Designing an antibody Fv against acylphosphatase

The binder covers one face of a helix on acylphosphatase from Enterobacteriaceae, together with a neighbouring strand and nearby loops. All structures and binding effects here are computed, and however plausible they look, none has been measured.

Target sequence: MEKCVICWVYGQVQGVGFRYFTQQEAGRLGLRGYAMNLDDGSVEVVACGNDERVEKLLAWLKAARPAQRSG

Starting Fv: VH: EVQLVQSGPELKKPGASVKVSCKASGYLSPADSINWVRQAPGQGLEWMGWIDVNTGKPTYADDFKGRFVFSLDTSVSTAYLQISSLKAEDTAVYYCERLSRYPNWGQGTLVTVSS VL: DIQVTQSPSSLSASVGDRVTITCITSTDIGKYLNWYQQKPGKVPKLLISGADYLQPGVPSRFSGSGSGTDFTLTISSLQPEDVATYYCLQYYDDILTFGQGTKVEIK

The two are predicted to dock like this:
């Protein structure tokens, strides 16, 4: 079964690292989509593909966000 | 898929400026980031910073704040690196890299600064 | 800034040898680490993203491992075409850092 999801990730996520890692993880899972910086400081993540693989990406996004830097 | 083609080698005197171009052969996605990487002769890779294609906002590594300016012209799918007040220590190959699902590197642009 | 210490700075091995290269970071970067190969006179090539994700078209003798602060690139059986300098890159945040490089040669 195939689905598309859109989510908005908040926090210190607009650096190259989070978006790049998200794109690589989606590619590894065979998913289509993107991760794009928005003007409000969030990252818009769109992922489309196999239902189970989309759920894996969403779970990964919750677990893999970079820690905020102090300073 | 998307190829990055950089402008040709440059020979400059100290104090001059140079503008290196990095043209994508296809569409630059708003999700893309264009990174700039320097490699001085015989040295390792040094990350200079990146520019976000969607917002157009550059980010510079500390050592590259000042004389180095990243810019975009999305109408021709081209990123630019401008270096002002060139010093001999700026002699290096400058690479652009597209960070995306399918990352790739430009072929590099040798900038030689010599009196 | 996150410091990256890559070792060794160079190594020489025979064809067929197992080669390991390490990168150690000053802070926990999760799996936000890439490995690159640069052959003499060539542009760098991405081998491994996310510490352990082998890129399409890269020979299976290459593998990556680690998370947190300790990362390893392994070549299970060194081949003549693997003569190159290898770099790790941390990308945990919006400031990226390359390791100093490891030059790999054949005895």
């Amino acid at each position: 079964m195939e689905k598309c999801v859109i989510c908005w990730v908040y926090g210190q996520v607009q650096g190259v690292g989070f978006r790049y890692f998200t794109q690589q993880e989606a590619g590894r899972l065979g998913l289509r989509g993107y991760a794009m910086n928005l003007d409000d400081g969030s990252v818009e993540v769109v992922a489309c593909g196999n239902d189970e693989r989309v759920e894996k990406l969403l779970a990964w996004l919750k677990a893999a966000r970079p820690a905020q830097r102090s300073g | 898929e998307v190829q990055l083609v950089q402008s040709g080698p440059e020979l400059k005197k100290p104090g001059a400026s140079v503008k290196v171009s990095c043209k994508a052969s296809g569409y630059l996605s708003p999700a893309d980031s264009i990174n700039w990487v320097r490699q001085a002769p015989g040295q390792g890779l040094e990350w200079m910073g990146w520019i976000d294609v969607n917002t157009g906002k550059p980010t510079y590594a500390d050592d590259f704040k000042g004389r180095f300016v990243f810019s975009l012209d999305t109408s021709v799918s081209t990123a630019y690196l401008q270096i002002s007040s060139l010093k001999a220590e700026d002699t290096a190959v400058y690479y652009c890299e597209r960070l995306s699902r399918y990352p790739n590197w430009g072929q590099g642009t040798l900038v030689t600064v010599s009196s | 800034d996150i410091q990256v210490t890559q070792s060794p700075s160079s190594l020489s091995a025979s064809v067929g040898d197992r080669v390991t290269i390490t990168c150690i970071t000053s802070t926990d970067i999760g799996k936000y680490l890439n490995w690159y190969q640069q052959k003499p006179g060539k542009v760098p090539k991405l081998l491994i993203s996310g510490a352990d994700y082998l890129q399409p078209g890269v020979p299976s003798r290459f593998s990556g491992s680690g998370s947190g602060t300790d990362f390893t690139l392994t070549i299970s059986s060194l081949q003549p075409e693997d003569v190159a300098t290898y770099y790790c890159l941390q990308y945990y945040d919006d400031i990226l850092t390359f390791g100093q490089g490891t030059k790999v040669e054949i005895k």

Numbering is sequential along each chain, with no antibody scheme applied. At the start, the heavy chain holds target Arg19 and reaches the strand around Asn37, while the light chain covers target Gly17, Tyr20 and Phe21. Each variant is made from, and compared with, the best design so far, called the parent sequence.

1. Is binding impaired by isoleucine in place of light-chain Asn34, serine in place of light-chain Tyr53 and isoleucine in place of light-chain Asp93? Prediction: No, it is preserved. Position 34 loses its hydrogen bond to target Tyr20, and position 53 trades packing on target Arg28 for a hydrogen bond. The new Ile93 meets target Gln12 and Pro66 and forms backbone hydrogen bonds with Val16 and Gly17. Gains and losses may cancel, and the parent sequence stays.

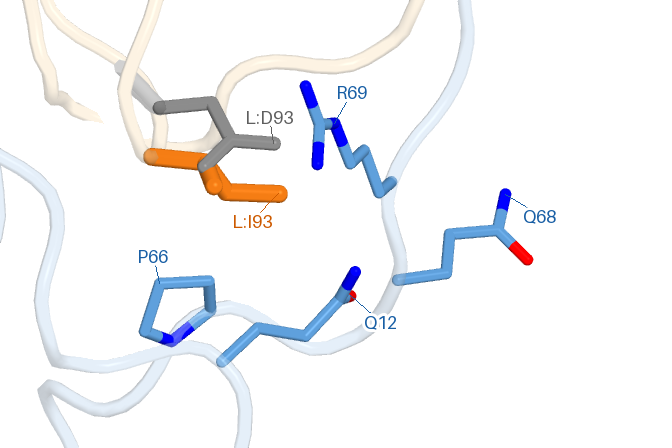
Isoleucine (orange) in place of light-chain Asp93 (gray), with target residues including Gln12 and Pro66 in blue. Here and below, any dashes link polar atoms that lie close in one sampled model; the text counts only contacts that most of the models share.

2. Should I expect serine in place of heavy-chain Ala31, phenylalanine in place of light-chain Tyr32 and aspartate in place of light-chain Tyr92 to leave binding intact, or change it? Prediction: Leave it intact. Ser31 adds hydrogen bonds to target Gln23 and Ala35. Phe32, lacking a hydroxyl, loses the bond to target Ala64 but reaches Phe18. Asp92 exchanges contacts with target Pro66 and Ala67 for a salt bridge to Arg65. None of these mutations is kept.

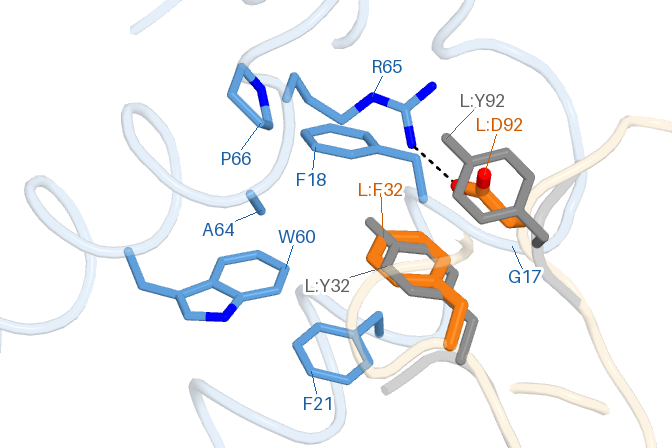
Phenylalanine and aspartate in place of light-chain Tyr32 and Tyr92, with target Phe18, Phe21 and Arg65.

3. Leucine in place of light-chain Tyr91: good idea or bad idea for binding? Prediction: Good idea, computed affinity rises. Leucine still rests against target Tyr20 and Phe21 but leaves Gly17, and light-chain Ser49 gains a hydrogen bond to target Tyr20. A smaller hydrophobic side chain may fit better beside the two rings. This becomes the parent sequence.

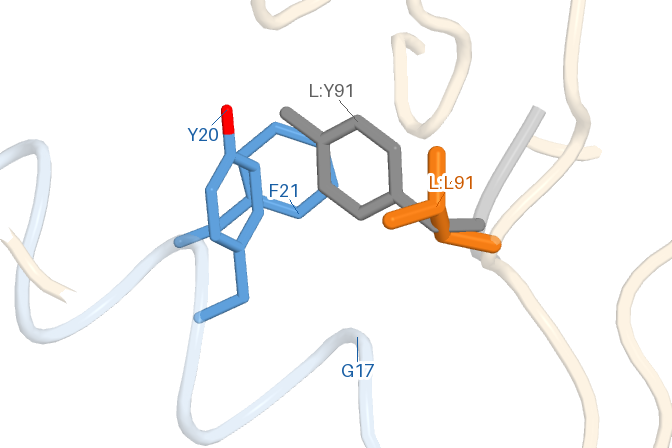
Leucine in place of light-chain Tyr91, with target Gly17, Tyr20 and Phe21.

4. Is binding impaired by glycine in place of heavy-chain Ser100, arginine in place of light-chain Tyr32 and tyrosine in place of light-chain Leu91? Prediction: Yes, impaired. Gly100 loses the backbone hydrogen bond to target Gln24. Arg32 keeps target Phe21 but gives up Gly17, Ala64 and Pro66, perhaps because a charge suits this nonpolar patch poorly. Tyr91 also reverses the previous improvement, so the blame cannot be assigned. The variant is dropped.

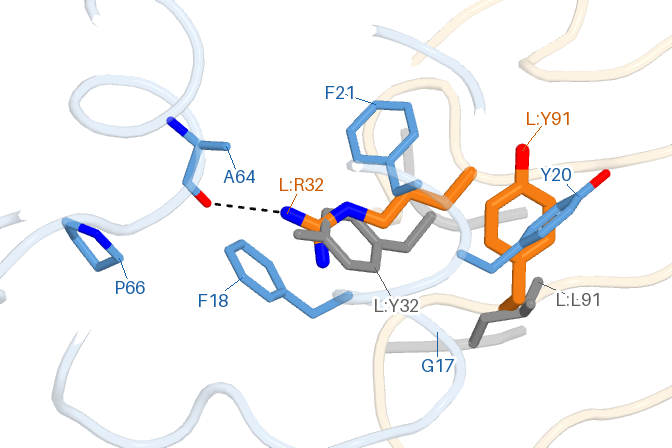
Arginine and tyrosine in place of light-chain Tyr32 and Leu91, with target Gly17, Tyr20 and Phe21.

5. Should I expect glutamate in place of heavy-chain Trp50, tryptophan in place of light-chain Tyr32 and arginine in place of light-chain Tyr92 to leave binding intact, or change it? Prediction: Change it, for the better. Trp32 lies across target Gly17, Phe18 and Phe21, gaining Phe18 at the expense of Ala64 and Pro66. Glu50 keeps target Val16 but leaves Arg19, and Arg92 only grazes target Pro66. Broader aromatic packing could explain the gain, though no mutation is isolated. All three are carried forward.

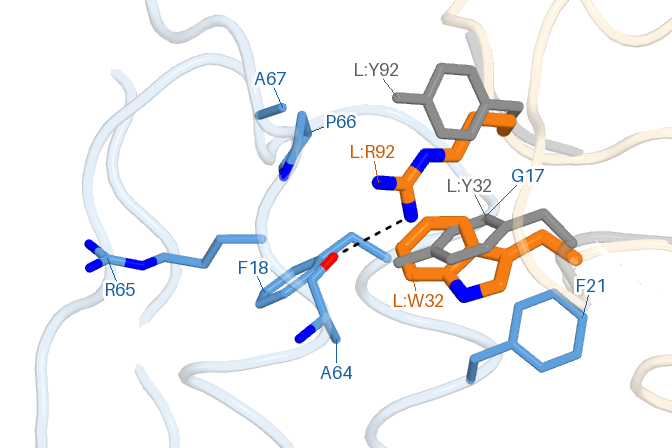
Tryptophan and arginine in place of light-chain Tyr32 and Tyr92, with target Phe18, Phe21 and Pro66.

6. Aspartate in place of heavy-chain Asn54, lysine in place of heavy-chain Ser100 and valine in place of light-chain Leu96: good idea or bad? Prediction: Bad idea; modelled binding drops sharply. In the parent sequence, Asn54 meets target Met36 and Asn37, Ser100 bonds through its backbone to target Gln24, and Leu96 touches target Val16. The variant cannot be placed reliably on the target, so its contacts offer no explanation. It is discarded.

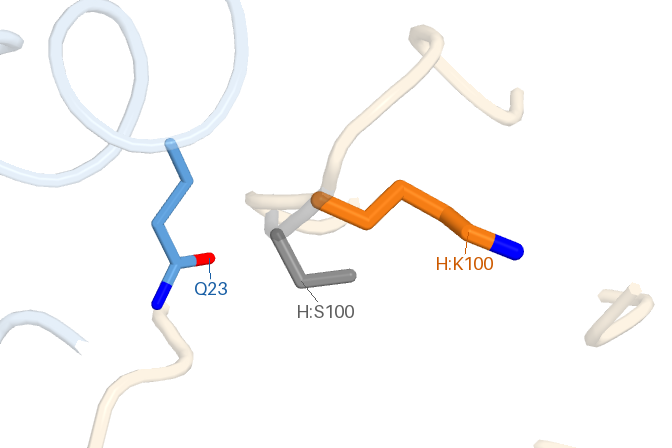
Lysine in place of heavy-chain Ser100, with target Gln23.

7. Is binding impaired by phenylalanine in place of both light-chain Arg92 and light-chain Leu96? Prediction: Yes, it weakens. Phe92 picks up target Gln68, and Phe96 stays on target Val16. However, heavy-chain Glu50 and Leu99 lose that valine, and heavy-chain Asp52 loses its salt bridge to target Arg19. Despite new hydrogen bonds nearby, the added bulk may displace the heavy chain. The parent sequence stays.

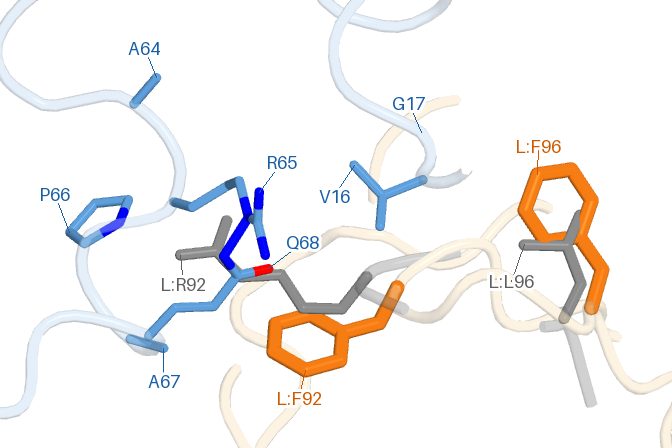
Phenylalanines in place of light-chain Arg92 and Leu96, with target Val16, Pro66 and Gln68.

8. Should I expect glutamine in place of heavy-chain Asp32, tyrosine in place of heavy-chain Glu50 and isoleucine in place of light-chain Leu91 to leave binding intact, or change it? Prediction: Change it, much for the worse. Position 32 still skims target Arg19, position 50 still meets target Val16, and Ile91 adds target Gly17. These contacts do not explain the fall, although removing two negative charges near the arginine may contribute. Nothing is kept.

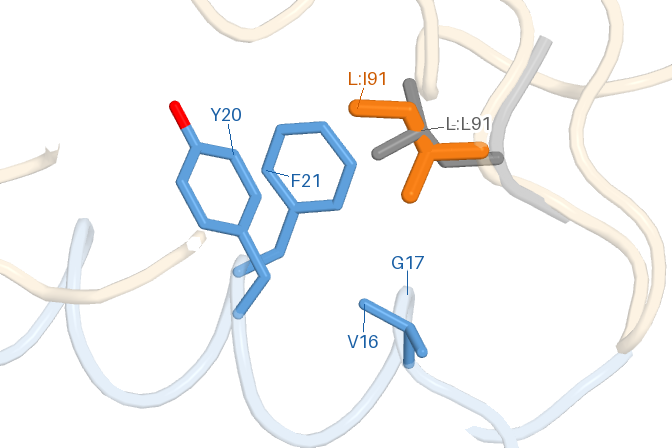
Isoleucine in place of light-chain Leu91, with target Gly17, Tyr20 and Phe21.

9. Tyrosine in place of heavy-chain Leu99, leucine in place of light-chain Lys31 and isoleucine in place of light-chain Trp32: good idea or bad? Prediction: Bad idea; expected binding falls steeply. Lys31 makes little contact in the parent sequence, but Leu99 covers target Val16 and Tyr20, and Trp32 covers target Gly17, Phe18 and Phe21. Reshaping both hydrophobic patches may be too disruptive, but no trustworthy complex emerges to show it. The parent sequence stays.

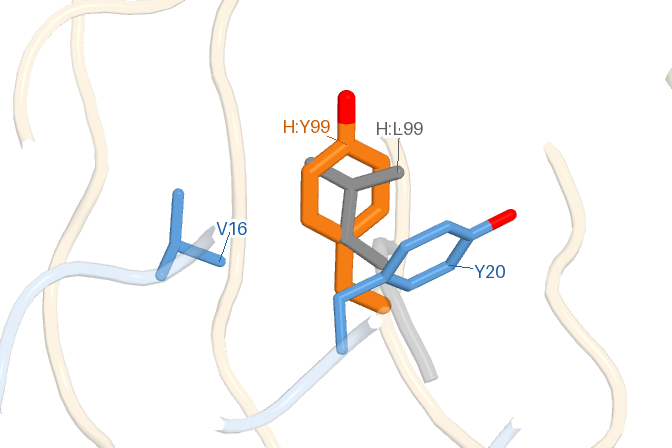
Tyrosine in place of heavy-chain Leu99, with target Val16 and Tyr20.

10. Is binding impaired by glutamine in place of heavy-chain Arg101? Prediction: No, it is preserved. Arginine forms hydrogen bonds with target Gln24 and Leu31 and lies against Ala26 and Gly27, whereas glutamine merely brushes the helix. Light-chain Leu91 gains target Gly17. The arginine's contacts therefore seem dispensable, but the mutation is not adopted here.

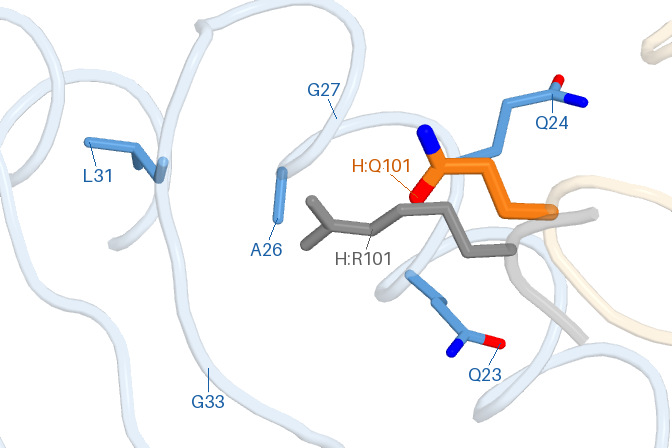
Glutamine in place of heavy-chain Arg101, with target Gln24, Gly27 and Leu31.

11. Should I expect glutamate in place of heavy-chain Ser33, glutamine in place of heavy-chain Arg101 and asparagine in place of heavy-chain Tyr102 to leave binding intact, or change it? Prediction: Change it, for the better. Where serine hardly reaches, Glu33 presses against target Val16 and forms a salt bridge with Arg19. Gln101 again sheds contacts, and position 102 has no lasting contact before or after. The new charge pair is a plausible cause, though not isolated here. All three enter the parent sequence.

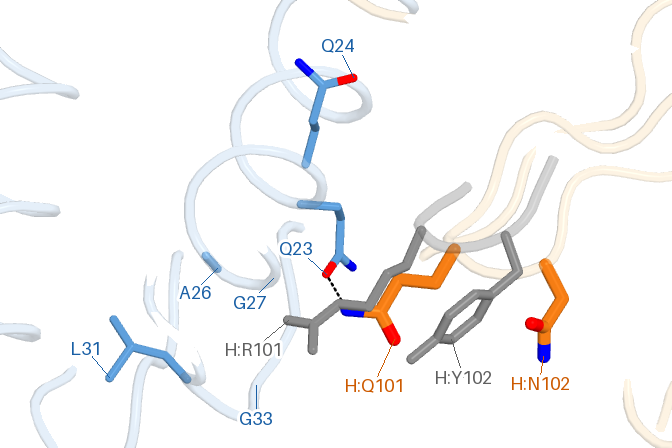
Glutamine and asparagine in place of heavy-chain Arg101 and Tyr102, with target Gln23, Gln24 and Gly27.

12. Leucine in place of light-chain Ser49, lysine in place of light-chain Tyr53 and asparagine in place of light-chain Asp94: good idea or bad? Prediction: Bad idea; computed binding drops. At framework position 49, packing replaces hydrogen bonds to target Tyr20 and Gln24, possibly leaving their polar groups without partners. Lys53 loses the tyrosine's packing and brings a like charge near target Arg28. Asn94 gains a hydrogen bond to the backbone of target Gly15, but the variant is set aside.

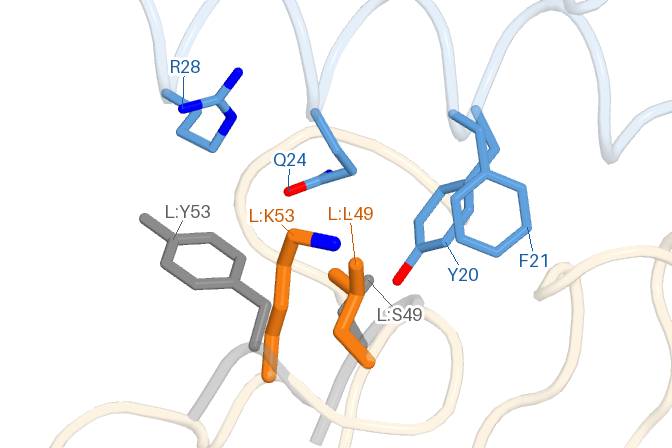
Leucine and lysine in place of light-chain Ser49 and Tyr53, with target Tyr20, Gln24 and Arg28.

13. Is binding impaired by aspartate in place of heavy-chain Glu33? Prediction: Yes, impaired. Aspartate keeps both the contact with target Val16 and the salt bridge to Arg19, yet light-chain Ser49 and Tyr53 lose target Gln24. The shorter side chain may shift the Fv as it reaches for the arginine, although the local contacts reveal no cause. Glutamate stays.

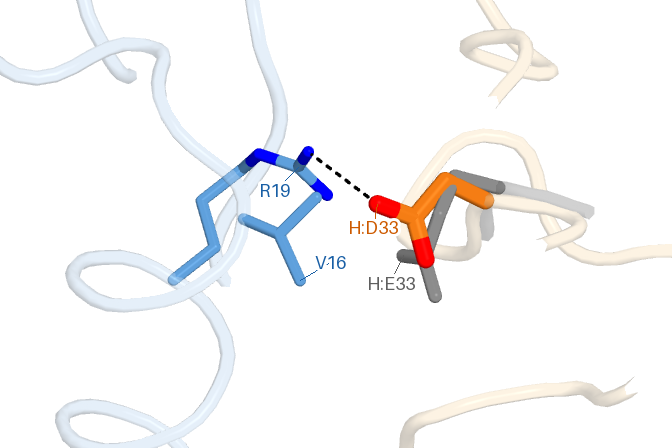
Aspartate in place of heavy-chain Glu33, with target Val16 and Arg19.

14. Should I expect alanine in place of heavy-chain Ser100 and serine in place of light-chain Tyr53 to leave binding intact, or change it? Prediction: Change it, for the better. Position 100 makes only glancing contact either way. Ser53 gives up target Gln24 and Arg28, and light-chain Ser49 also loses that glutamine, while light-chain Trp32 gains target Trp60. The Fv may settle toward the aromatic patch, but the contacts explain little. Both mutations are kept.

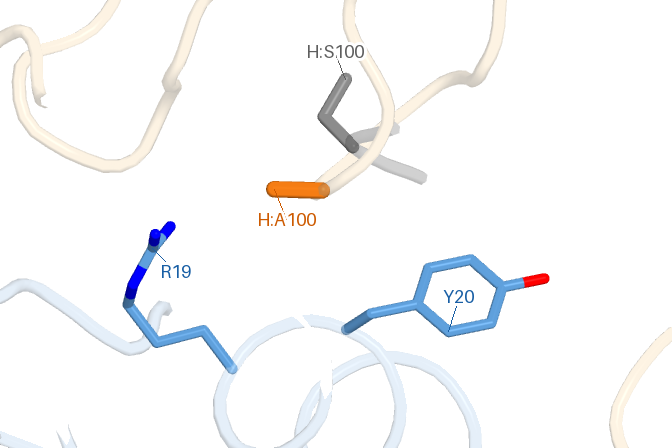
Alanine in place of heavy-chain Ser100, with target Arg19 and Tyr20.

15. Serine in place of heavy-chain Glu33: good idea or bad? Prediction: Bad idea; modelled binding drops. Serine offers target Arg19 a hydrogen bond instead of a salt bridge and loses Val16. New contacts elsewhere with target Tyr20 and Gln24 do not compensate. This single reversal supports a contribution from glutamate itself, which is retained.

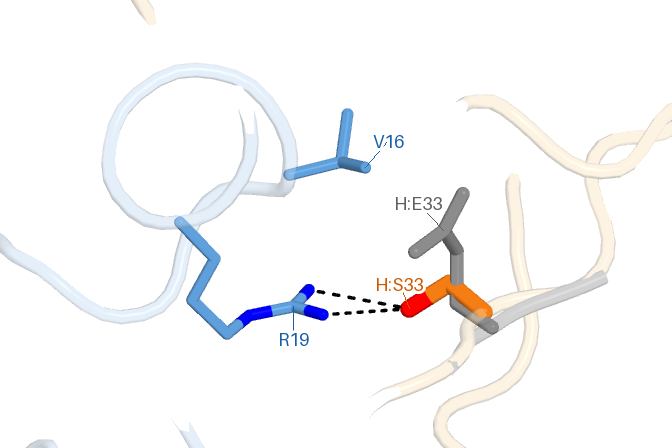
Serine in place of heavy-chain Glu33, with target Val16 and Arg19.

16. Is binding impaired by proline in place of light-chain Trp32? Prediction: Yes, severely. Tryptophan spans target Gly17, Phe18, Phe21, Trp60 and Ala64, of which proline keeps only Phe21. Losing that broad surface probably matters, and proline may also distort the loop. The parent sequence stays.

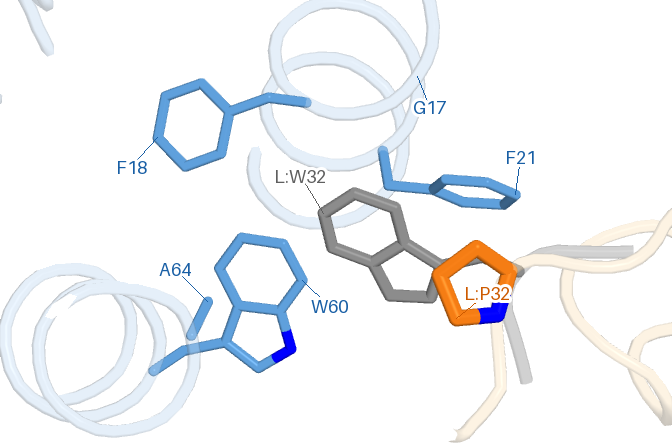
Proline in place of light-chain Trp32, with target Phe18, Phe21 and Trp60.

The best design is variant 14, predicted to bind far better than the start. It carries heavy-chain Glu33, Glu50, Ala100, Gln101 and Asn102, with light-chain Trp32, Ser53, Leu91 and Arg92.

Final sequence: VH: EVQLVQSGPELKKPGASVKVSCKASGYLSPADEINWVRQAPGQGLEWMGEIDVNTGKPTYADDFKGRFVFSLDTSVSTAYLQISSLKAEDTAVYYCERLAQNPNWGQGTLVTVSS VL: DIQVTQSPSSLSASVGDRVTITCITSTDIGKWLNWYQQKPGKVPKLLISGADSLQPGVPSRFSGSGSGTDFTLTISSLQPEDVATYYCLQLRDDILTFGQGTKVEIK

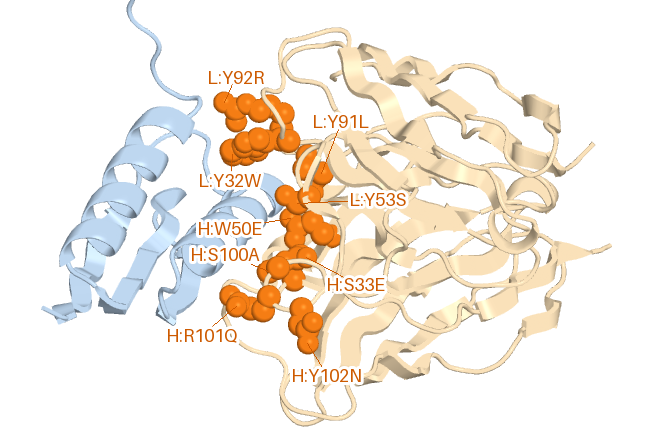
The final complex, with the target pale blue, the binder pale orange and side chains that differ from the start as orange spheres.

The predictions favor a binder that meets target Arg19 with acidic side chains and covers the nonpolar helix face beside it. Heavy-chain Glu33 and Asp52 supply the salt bridges, with glutamate preferred to aspartate or serine at position 33. Light-chain position 32 suits a broad aromatic ring against target Phe18, Phe21 and Trp60, while light-chain position 91 does better with leucine than tyrosine. The best design also retains heavy-chain Leu99 on target Val16 and Tyr20, heavy-chain Asn54 along the target strand, and a small, polar light-chain Ser49 bonded to target Tyr20, though none of these is tested alone.

The predictions argue against proline at light-chain position 32 and, less certainly because the mutations come in groups, against arginine or isoleucine there, added bulk at light-chain positions 49 and 96, and removing acids near target Arg19. Contacts farther along the target helix, around Gly27 and Arg28, appear optional.